# Side-chain replacements in a minibinder against the tail completion protein

The target is the tail completion protein.

Target sequence: MVMRFDSLSKNVVNVMKTLSNNQGLLQLLVNDVDNPFDPNLPVINPANVINPKHQLCRIKPYPFDVEATETNGSFIRVYYNYGDLDESEVISETTLHIDIVVAKELWLIKGEMIRPYEIMARVIDMVGKRAVGNGIKLKMSGFQHLAVNTKFDAVRITSEYMTVEV

Starting binder sequence: MTFEEILEKVDDADPEELEELYIEALELGSNGDGSISEELKEKVKQKFKELKKYGNPEDNARDIIVGNIKVLKADQ

Structure prediction before any mutation:
């Protein structure tokens, strides 16, 4: 199965929606405290985390601004890094970046956990081992650490689309 | 029941079982007599009602239980 140009937006939005459908991931993104899983904290509405007009928005479809110096936060950015065309001018190959950008002061949390690594594990489970819509899942090819700025560091997952049930 | 036994049951539990396992994990991790307040039990019940509003309520519940157990184990 090849990717059509009219599917570019839907495929990114489906990844964002799939990621938002994991309460543990949402707690890691939204709760800027030492125990993001504290049972006293409220359930996070998934729609708010992908809504650019909501104060809880944490997942966006474009790269993180390297000059951003937001006070605190954990964010996911989902975007195409590269696309290749075949002879029929359809998309034959794409690379997708999933950037997990976390303020350095939020990295170490309780439970012997490191916030961006806990987020990455859930991202891989949600979109690397499961379908993300239209019978598609992501093939994760690797991850790397990125120095972003004085406030934030990141983990970048590099992936590509593949069909499920070949 | 141990945290490990709870984690094993979480993988196949339905939502009602997941709510019970969450409470059991919180009780196992509590300081004192191995119980939690009725206020916290009610918050857990409301949390599970809220999770049913969203897709994949079982997966959502599993993820927060696993995360919370990691914290509870480390505090022992």
């Amino acid at each position: 199965m090849v990717m059509r140009f009219d599917s570019l937006s839907k495929n990114v939005v489906n990844v964002m929606k799939t990621l938002s459908n994991n309460q543990g991931l949402l707690q890691l993104l939204v709760n800027d405290v030492d125990n993001p899983f504290d049972p006293n904290l409220p359930v996070i509405n998934p729609a708010n985390v992908i809504n650019p007009k909501h104060q809880l928005c944490r997942i966006k479809p474009y790269p993180f601004d390297v000059e951003a110096t937001e006070t605190n936060g954990s964010f996911i950015r989902v975007y195409y890094n590269y696309g290749d065309l075949d002879e029929s001018e359809v998309i034959s190959e794409t690379t997708l970046h999933i950037d997990i950008v976390v303020a350095k002061e939020l990295w170490l949390i309780k439970g012997e956990m490191i916030r961006p690594y806990e987020i990455m594990a859930r991202v891989i489970d949600m979109v690397g081992k499961r379908a993300v819509g239209n019978g598609i899942k992501l093939k994760m090819s690797g991850f790397q650490h990125l120095a972003v700025n004085t406030k934030f560091d990141a983990v970048r997952i590099t992936s590509e689309y593949m069909t499920v049930e070949v | 029941m141990t945290f490990e036994e709870i984690l094993e049951k979480v993988d196949d539990a339905d939502p009602e079982e997941l709510e019970e396992l969450y409470i059991e994990a919180l009780e196992l991790g509590s300081n004192g007599d191995g119980s939690i307040s009725e206020e916290l039990k009610e918050k857990v019940k409301q949390k599970f009602k809220e999770l049913k509003k969203y897709g994949n309520p079982e997966d959502n519940a599993r993820d927060i239980i696993v995360g919370n157990i990691k914290v509870l184990k480390a505090d022992q």

All structures and binding outcomes described here are computed predictions, with no laboratory measurement behind them.

## Contacts along helices 3 and 4

The first variant, K70H, replaces a lysine on binder helix 4 that lies against target M113 and forms a salt bridge with target E118. It ranks about level with the starting design, which remains the baseline. Histidine keeps the M113 contact and loses the bridge, while binder N68 gains a hydrogen bond to target N35. The lysine's bridge may contribute little, or the new bond may offset its loss.

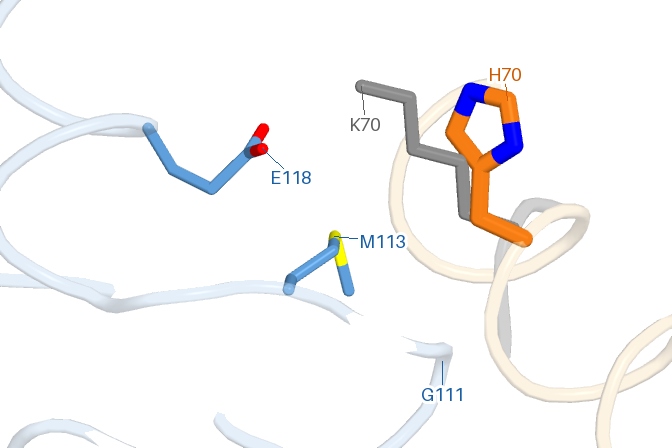
K70H near target G111, M113 and E118, with the old side chain in gray, the new one in orange and target residues in blue. Throughout, dashed lines are the polar contacts of just the one model drawn; the text goes by what most predictions agree on, which may be fewer bonds.

On binder helix 3, L40K replaces a leucine that rests on target P39. The replacement is predicted to be severely damaging. Lysine finds no lasting partner and binder K43 loses its hold on target N40, although some contacts appear elsewhere. The nonpolar proline ring probably suits leucine better than a flexible, charged side chain.

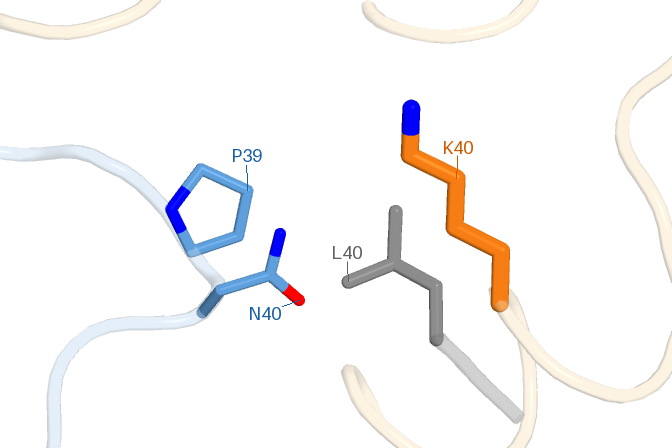
L40K beside target P39 and N40.

I64A shortens a helix 4 side chain that touches target Q23 and Q27. This variant ranks better and becomes the baseline. Alanine retains the Q23 contact, binder N68 now reaches target N35 and F37, and binder Y22 meets target P39. A few contacts disappear, including the salt bridge from binder K70. The smaller residue may let the helix settle more comfortably against this polar patch.

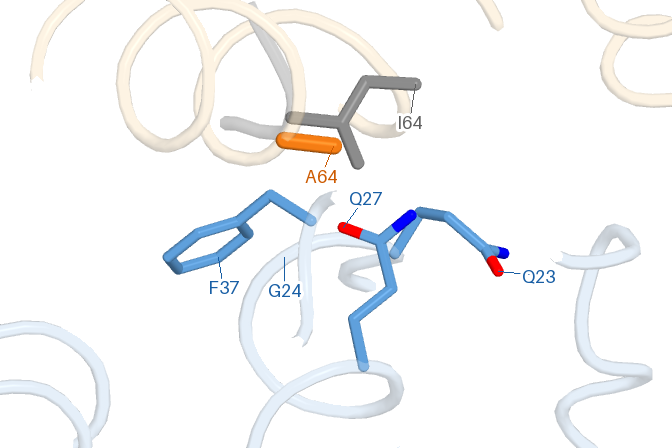
I64A with target Q23, G24, Q27 and F37.

Further along helix 4, V71Q replaces a valine lying against target N35 and K110. It ranks far worse than the baseline, even though glutamine keeps both contacts and adds a hydrogen bond to the K110 backbone. The contacts do not explain the drop, but one bond may not repay the cost of stripping water from a flexible amide.

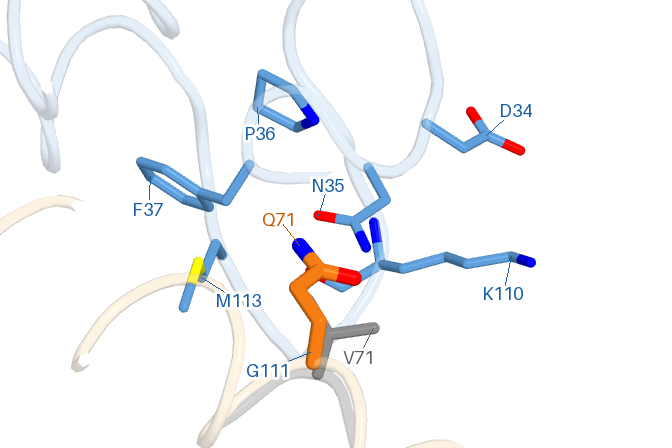
V71Q among target N35, F37, K110 and neighboring residues.

E50D/Y54R alters two binder residues that touch target V43: a glutamate on helix 3 and a tyrosine in the following loop, which also covers target N45 and P46. The pair is predicted to be strongly damaging. Both new side chains only graze the target, and binder K47 no longer rests on target P39. Loss of the broad aromatic surface is a plausible cause, though the shorter aspartate may also contribute.

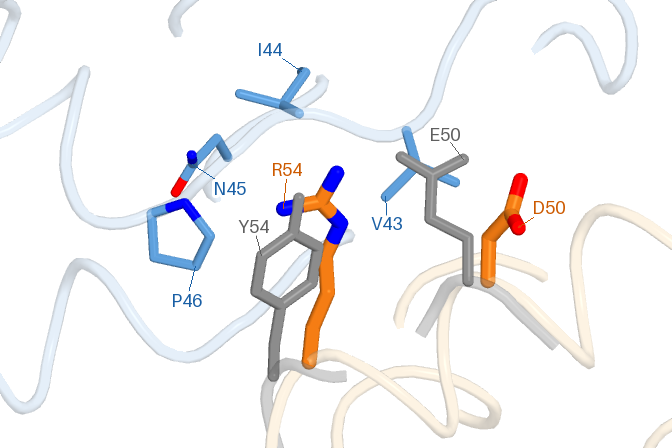
E50D/Y54R alongside target V43, I44, N45 and P46.

K47V removes a helix 3 lysine that hydrogen-bonds to the backbone of target P39 and L41 and lies against P39 and V43. The replacement is predicted to be tolerated, with no clear gain, and is not kept. Valine touches only V43, while binder K43 trades its hydrogen bond to target N40 for packing against P39 and N40. The lysine's hydrogen bonds appear dispensable when such packing is available.

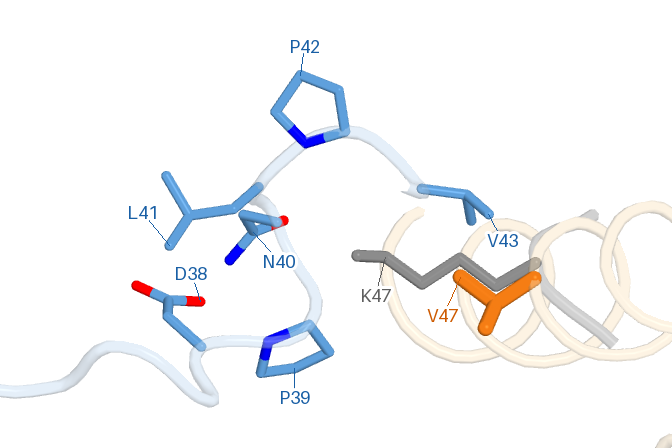
K47V next to the target segment from D38 to V43.

## The C-terminal half of helix 4

G67K/V71H replaces a binder glycine that only brushes target F37 and M113, together with the valine that meets target N35 and K110. The variant ranks far worse. No reliable binding arrangement is predicted, so new contacts cannot be assigned. Lysine may crowd the interface or histidine may fit the valine's site poorly, but their effects cannot be separated.

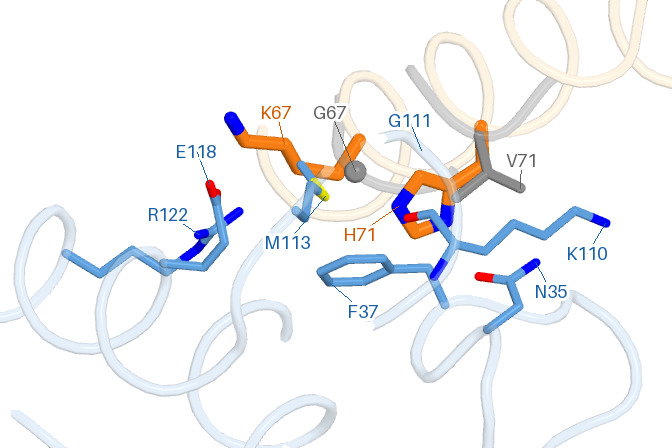
G67K/V71H with target residues including N35, F37, K110, M113 and R122.

K70R changes a binder lysine that, in the current baseline, touches only target M113. It is predicted to be advantageous and joins I64A in the baseline. Arginine keeps that contact and restores the salt bridge to target E118, despite lying near the like-charged target R122. Since histidine gives up this bridge at no evident cost, the gain may reflect arginine's particular reach and shape more than charge pairing alone.

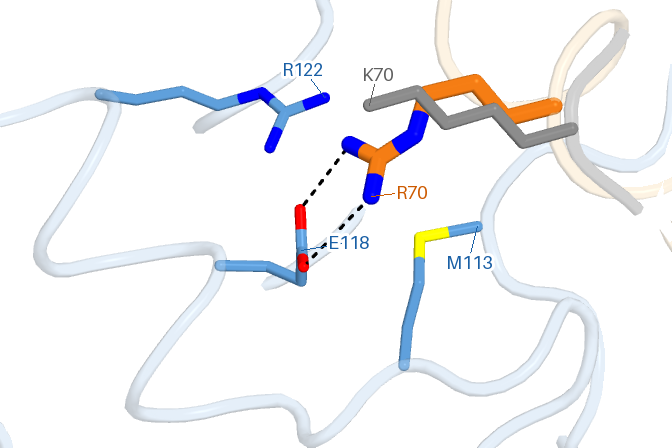
K70R with target M113, E118 and R122.

Near the binder's C-terminus, D75E lengthens an acidic residue that has no persistent target contact. The ranking is essentially unchanged, and the baseline keeps aspartate. Glutamate just reaches target K110, probably too loosely for the opposite charges to matter.

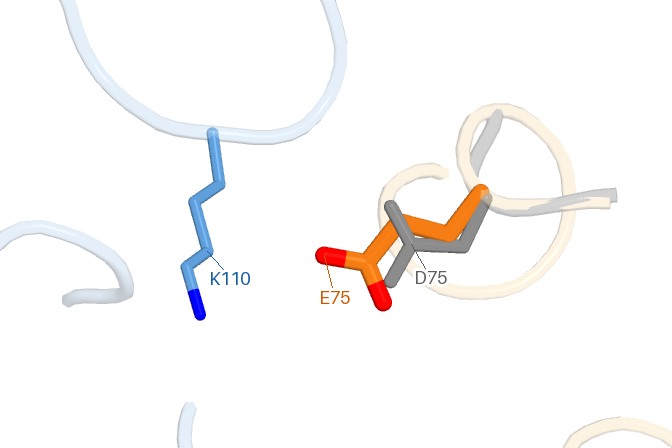
D75E near target K110.

## The N-terminal half and middle of helix 4, with sites on other helices

E50Y/D59M replaces the helix 3 glutamate touching target V43 and a helix 4 aspartate that forms a salt bridge with target R130. The combination is predicted to be highly damaging. Tyrosine still meets V43, and methionine lies against target M126 and R130 but cannot pair with the charge. Binder Y54 loses its V43 contact, and the backbones of binder D63 and A64 lose hydrogen bonds to target G24 and Q27, respectively. Both the missing bridge and crowding around V43 are plausible causes.

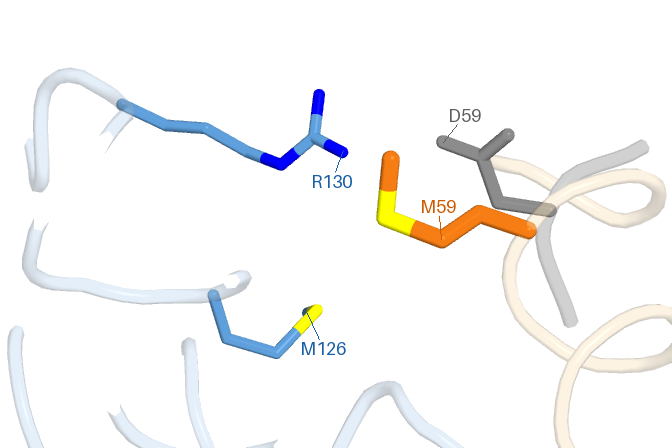
D59M with target M126 and R130.

L26F/D59N enlarges a helix 2 leucine that lightly touches target P39 and neutralizes the aspartate paired with target R130. This variant ranks far worse, and its placement on the target is too uncertain to yield contacts. The result fits a need for negative charge at binder position 59, although the bulkier phenylalanine could also be responsible.

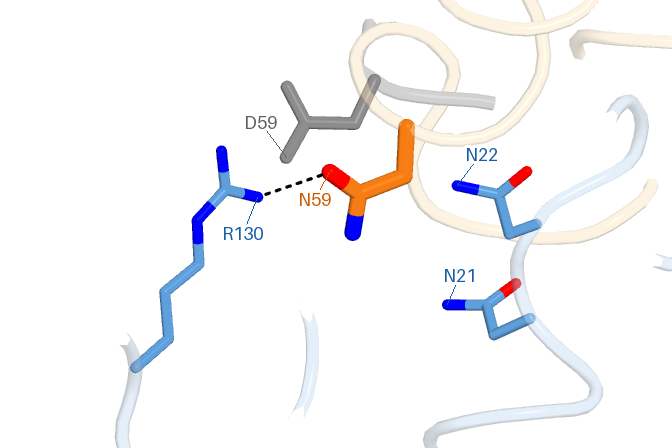
D59N near target N21, N22 and R130.

G29A/G67S replaces two binder glycines: G29 on helix 2 has no stable target contact, and G67 on helix 4 skims target F37, M113 and R122. The variant ranks worse and is set aside. Serine rests on F37 and hydrogen-bonds to R122, which also gains a salt bridge with binder D63. However, the bridge from binder D59 to target R130 is lost, as are the hydrogen bonds to target G24 and Q27. Helix 4 may shift, exchanging one set of contacts for another.

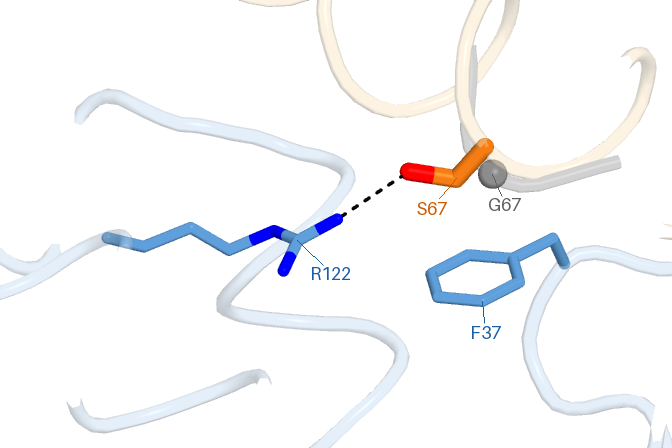
G67S, from G29A/G67S, with target F37 and R122.

E50V/N60Y changes the binder glutamate beside target V43 and a helix 4 asparagine that hydrogen-bonds to the backbone of target Q23. Together they are predicted to be very damaging. Valine keeps the V43 contact, while tyrosine spreads over target N21, N22 and Q23 without the asparagine's bond. The bonds to target G24 and Q27 again disappear. The ring may be too large for this polar site, though E50V could share the blame.

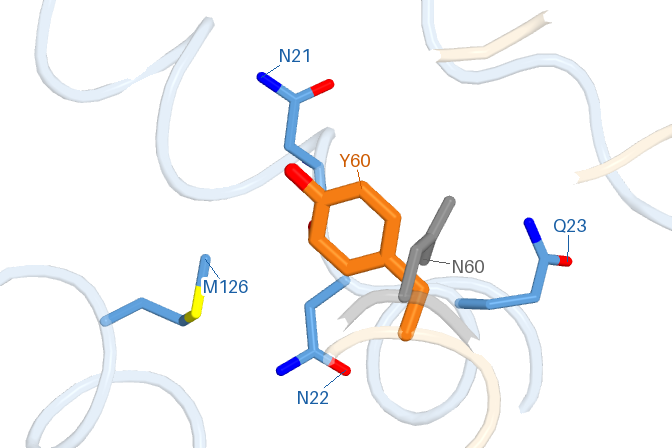
N60Y beside target N21, N22, Q23 and M126.

N60V replaces only that binder asparagine, the partner of the target Q23 backbone. It ranks worse than the baseline. Valine touches Q23 and the two backbones share a hydrogen bond, but the links to target R130, G24 and Q27 are lost. A small polar side chain here seems to help position the start of helix 4.

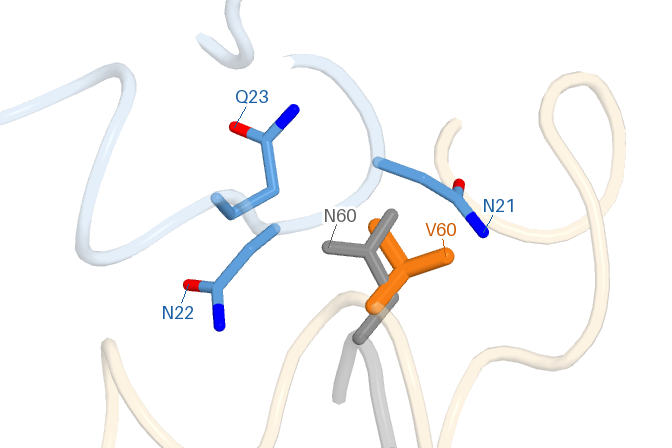
N60V with target N21, N22 and Q23.

D11K/G67S reverses the charge of a helix 1 residue with no sustained target contact and replaces the helix 4 glycine that skims target F37, M113 and R122. The pair is predicted to be advantageous, and both replacements are kept. Binder K11 finds no regular partner, while serine again rests on F37 and bonds to R122. Binder L26, K43 and N56 gain contacts with target P39, N40 and N21, respectively, although binder D63 and A64 lose some with target N22 to G24.

Here the bridge to target R130 survives. Both G67S variants come from the same baseline, so their different outcomes point to the accompanying replacement. G29A may disturb the fold, or D11K may help by reducing the binder's net negative charge. Neither variant isolates the effect of serine.

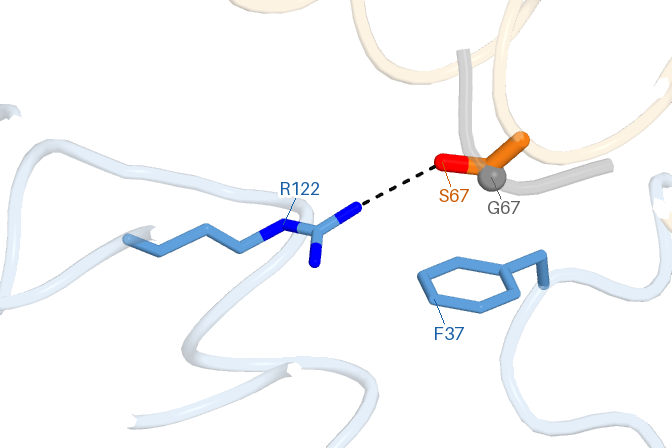
G67S, from D11K/G67S, with target F37 and R122.

## The interface as a whole

The best design carries D11K/I64A/G67S/K70R. It ranks far better than the starting binder, and its interface is predicted with confidence.

Final binder sequence: MTFEEILEKVKDADPEELEELYIEALELGSNGDGSISEELKEKVKQKFKELKKYGNPEDNARDAIVSNIRVLKADQ

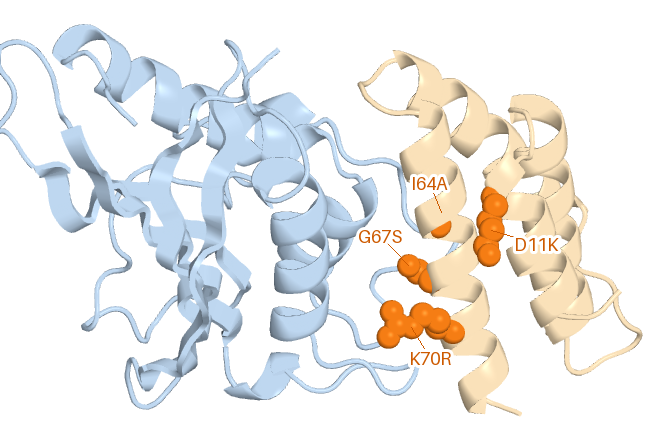
The final complex, with the target in pale blue, the binder in pale orange and side chains that differ from the start as orange spheres.

The predictions favor nonpolar and aromatic packing along the target stretch from P39 to P46. Binder Y22, L26 and L40 gather on P39, while binder L51 and Y54 cover target V43. The evidence is most direct for L40, since Y54 is replaced only together with E50. Binder positions 47 and 75 are more permissive, accepting valine and glutamate, respectively.

On binder helix 4, they favor a small alanine at 64, asparagine at 60 for the target Q23 backbone, arginine at 70 for target M113 and E118, and a compact valine at 71 against target N35 and K110. Aspartate at 59, facing target R130, and serine at 67, facing target F37 and R122, are supported only by paired replacements, and serine fares well with D11K but not with G29A.

The predictions disfavor lysine at binder position 40, a longer polar residue at 71 and hydrophobic bulk at 60. An added hydrogen bond or contact is not enough to improve predicted binding, and the side chains that fare best appear to be those that fit their site without unsettling the rest of the interface.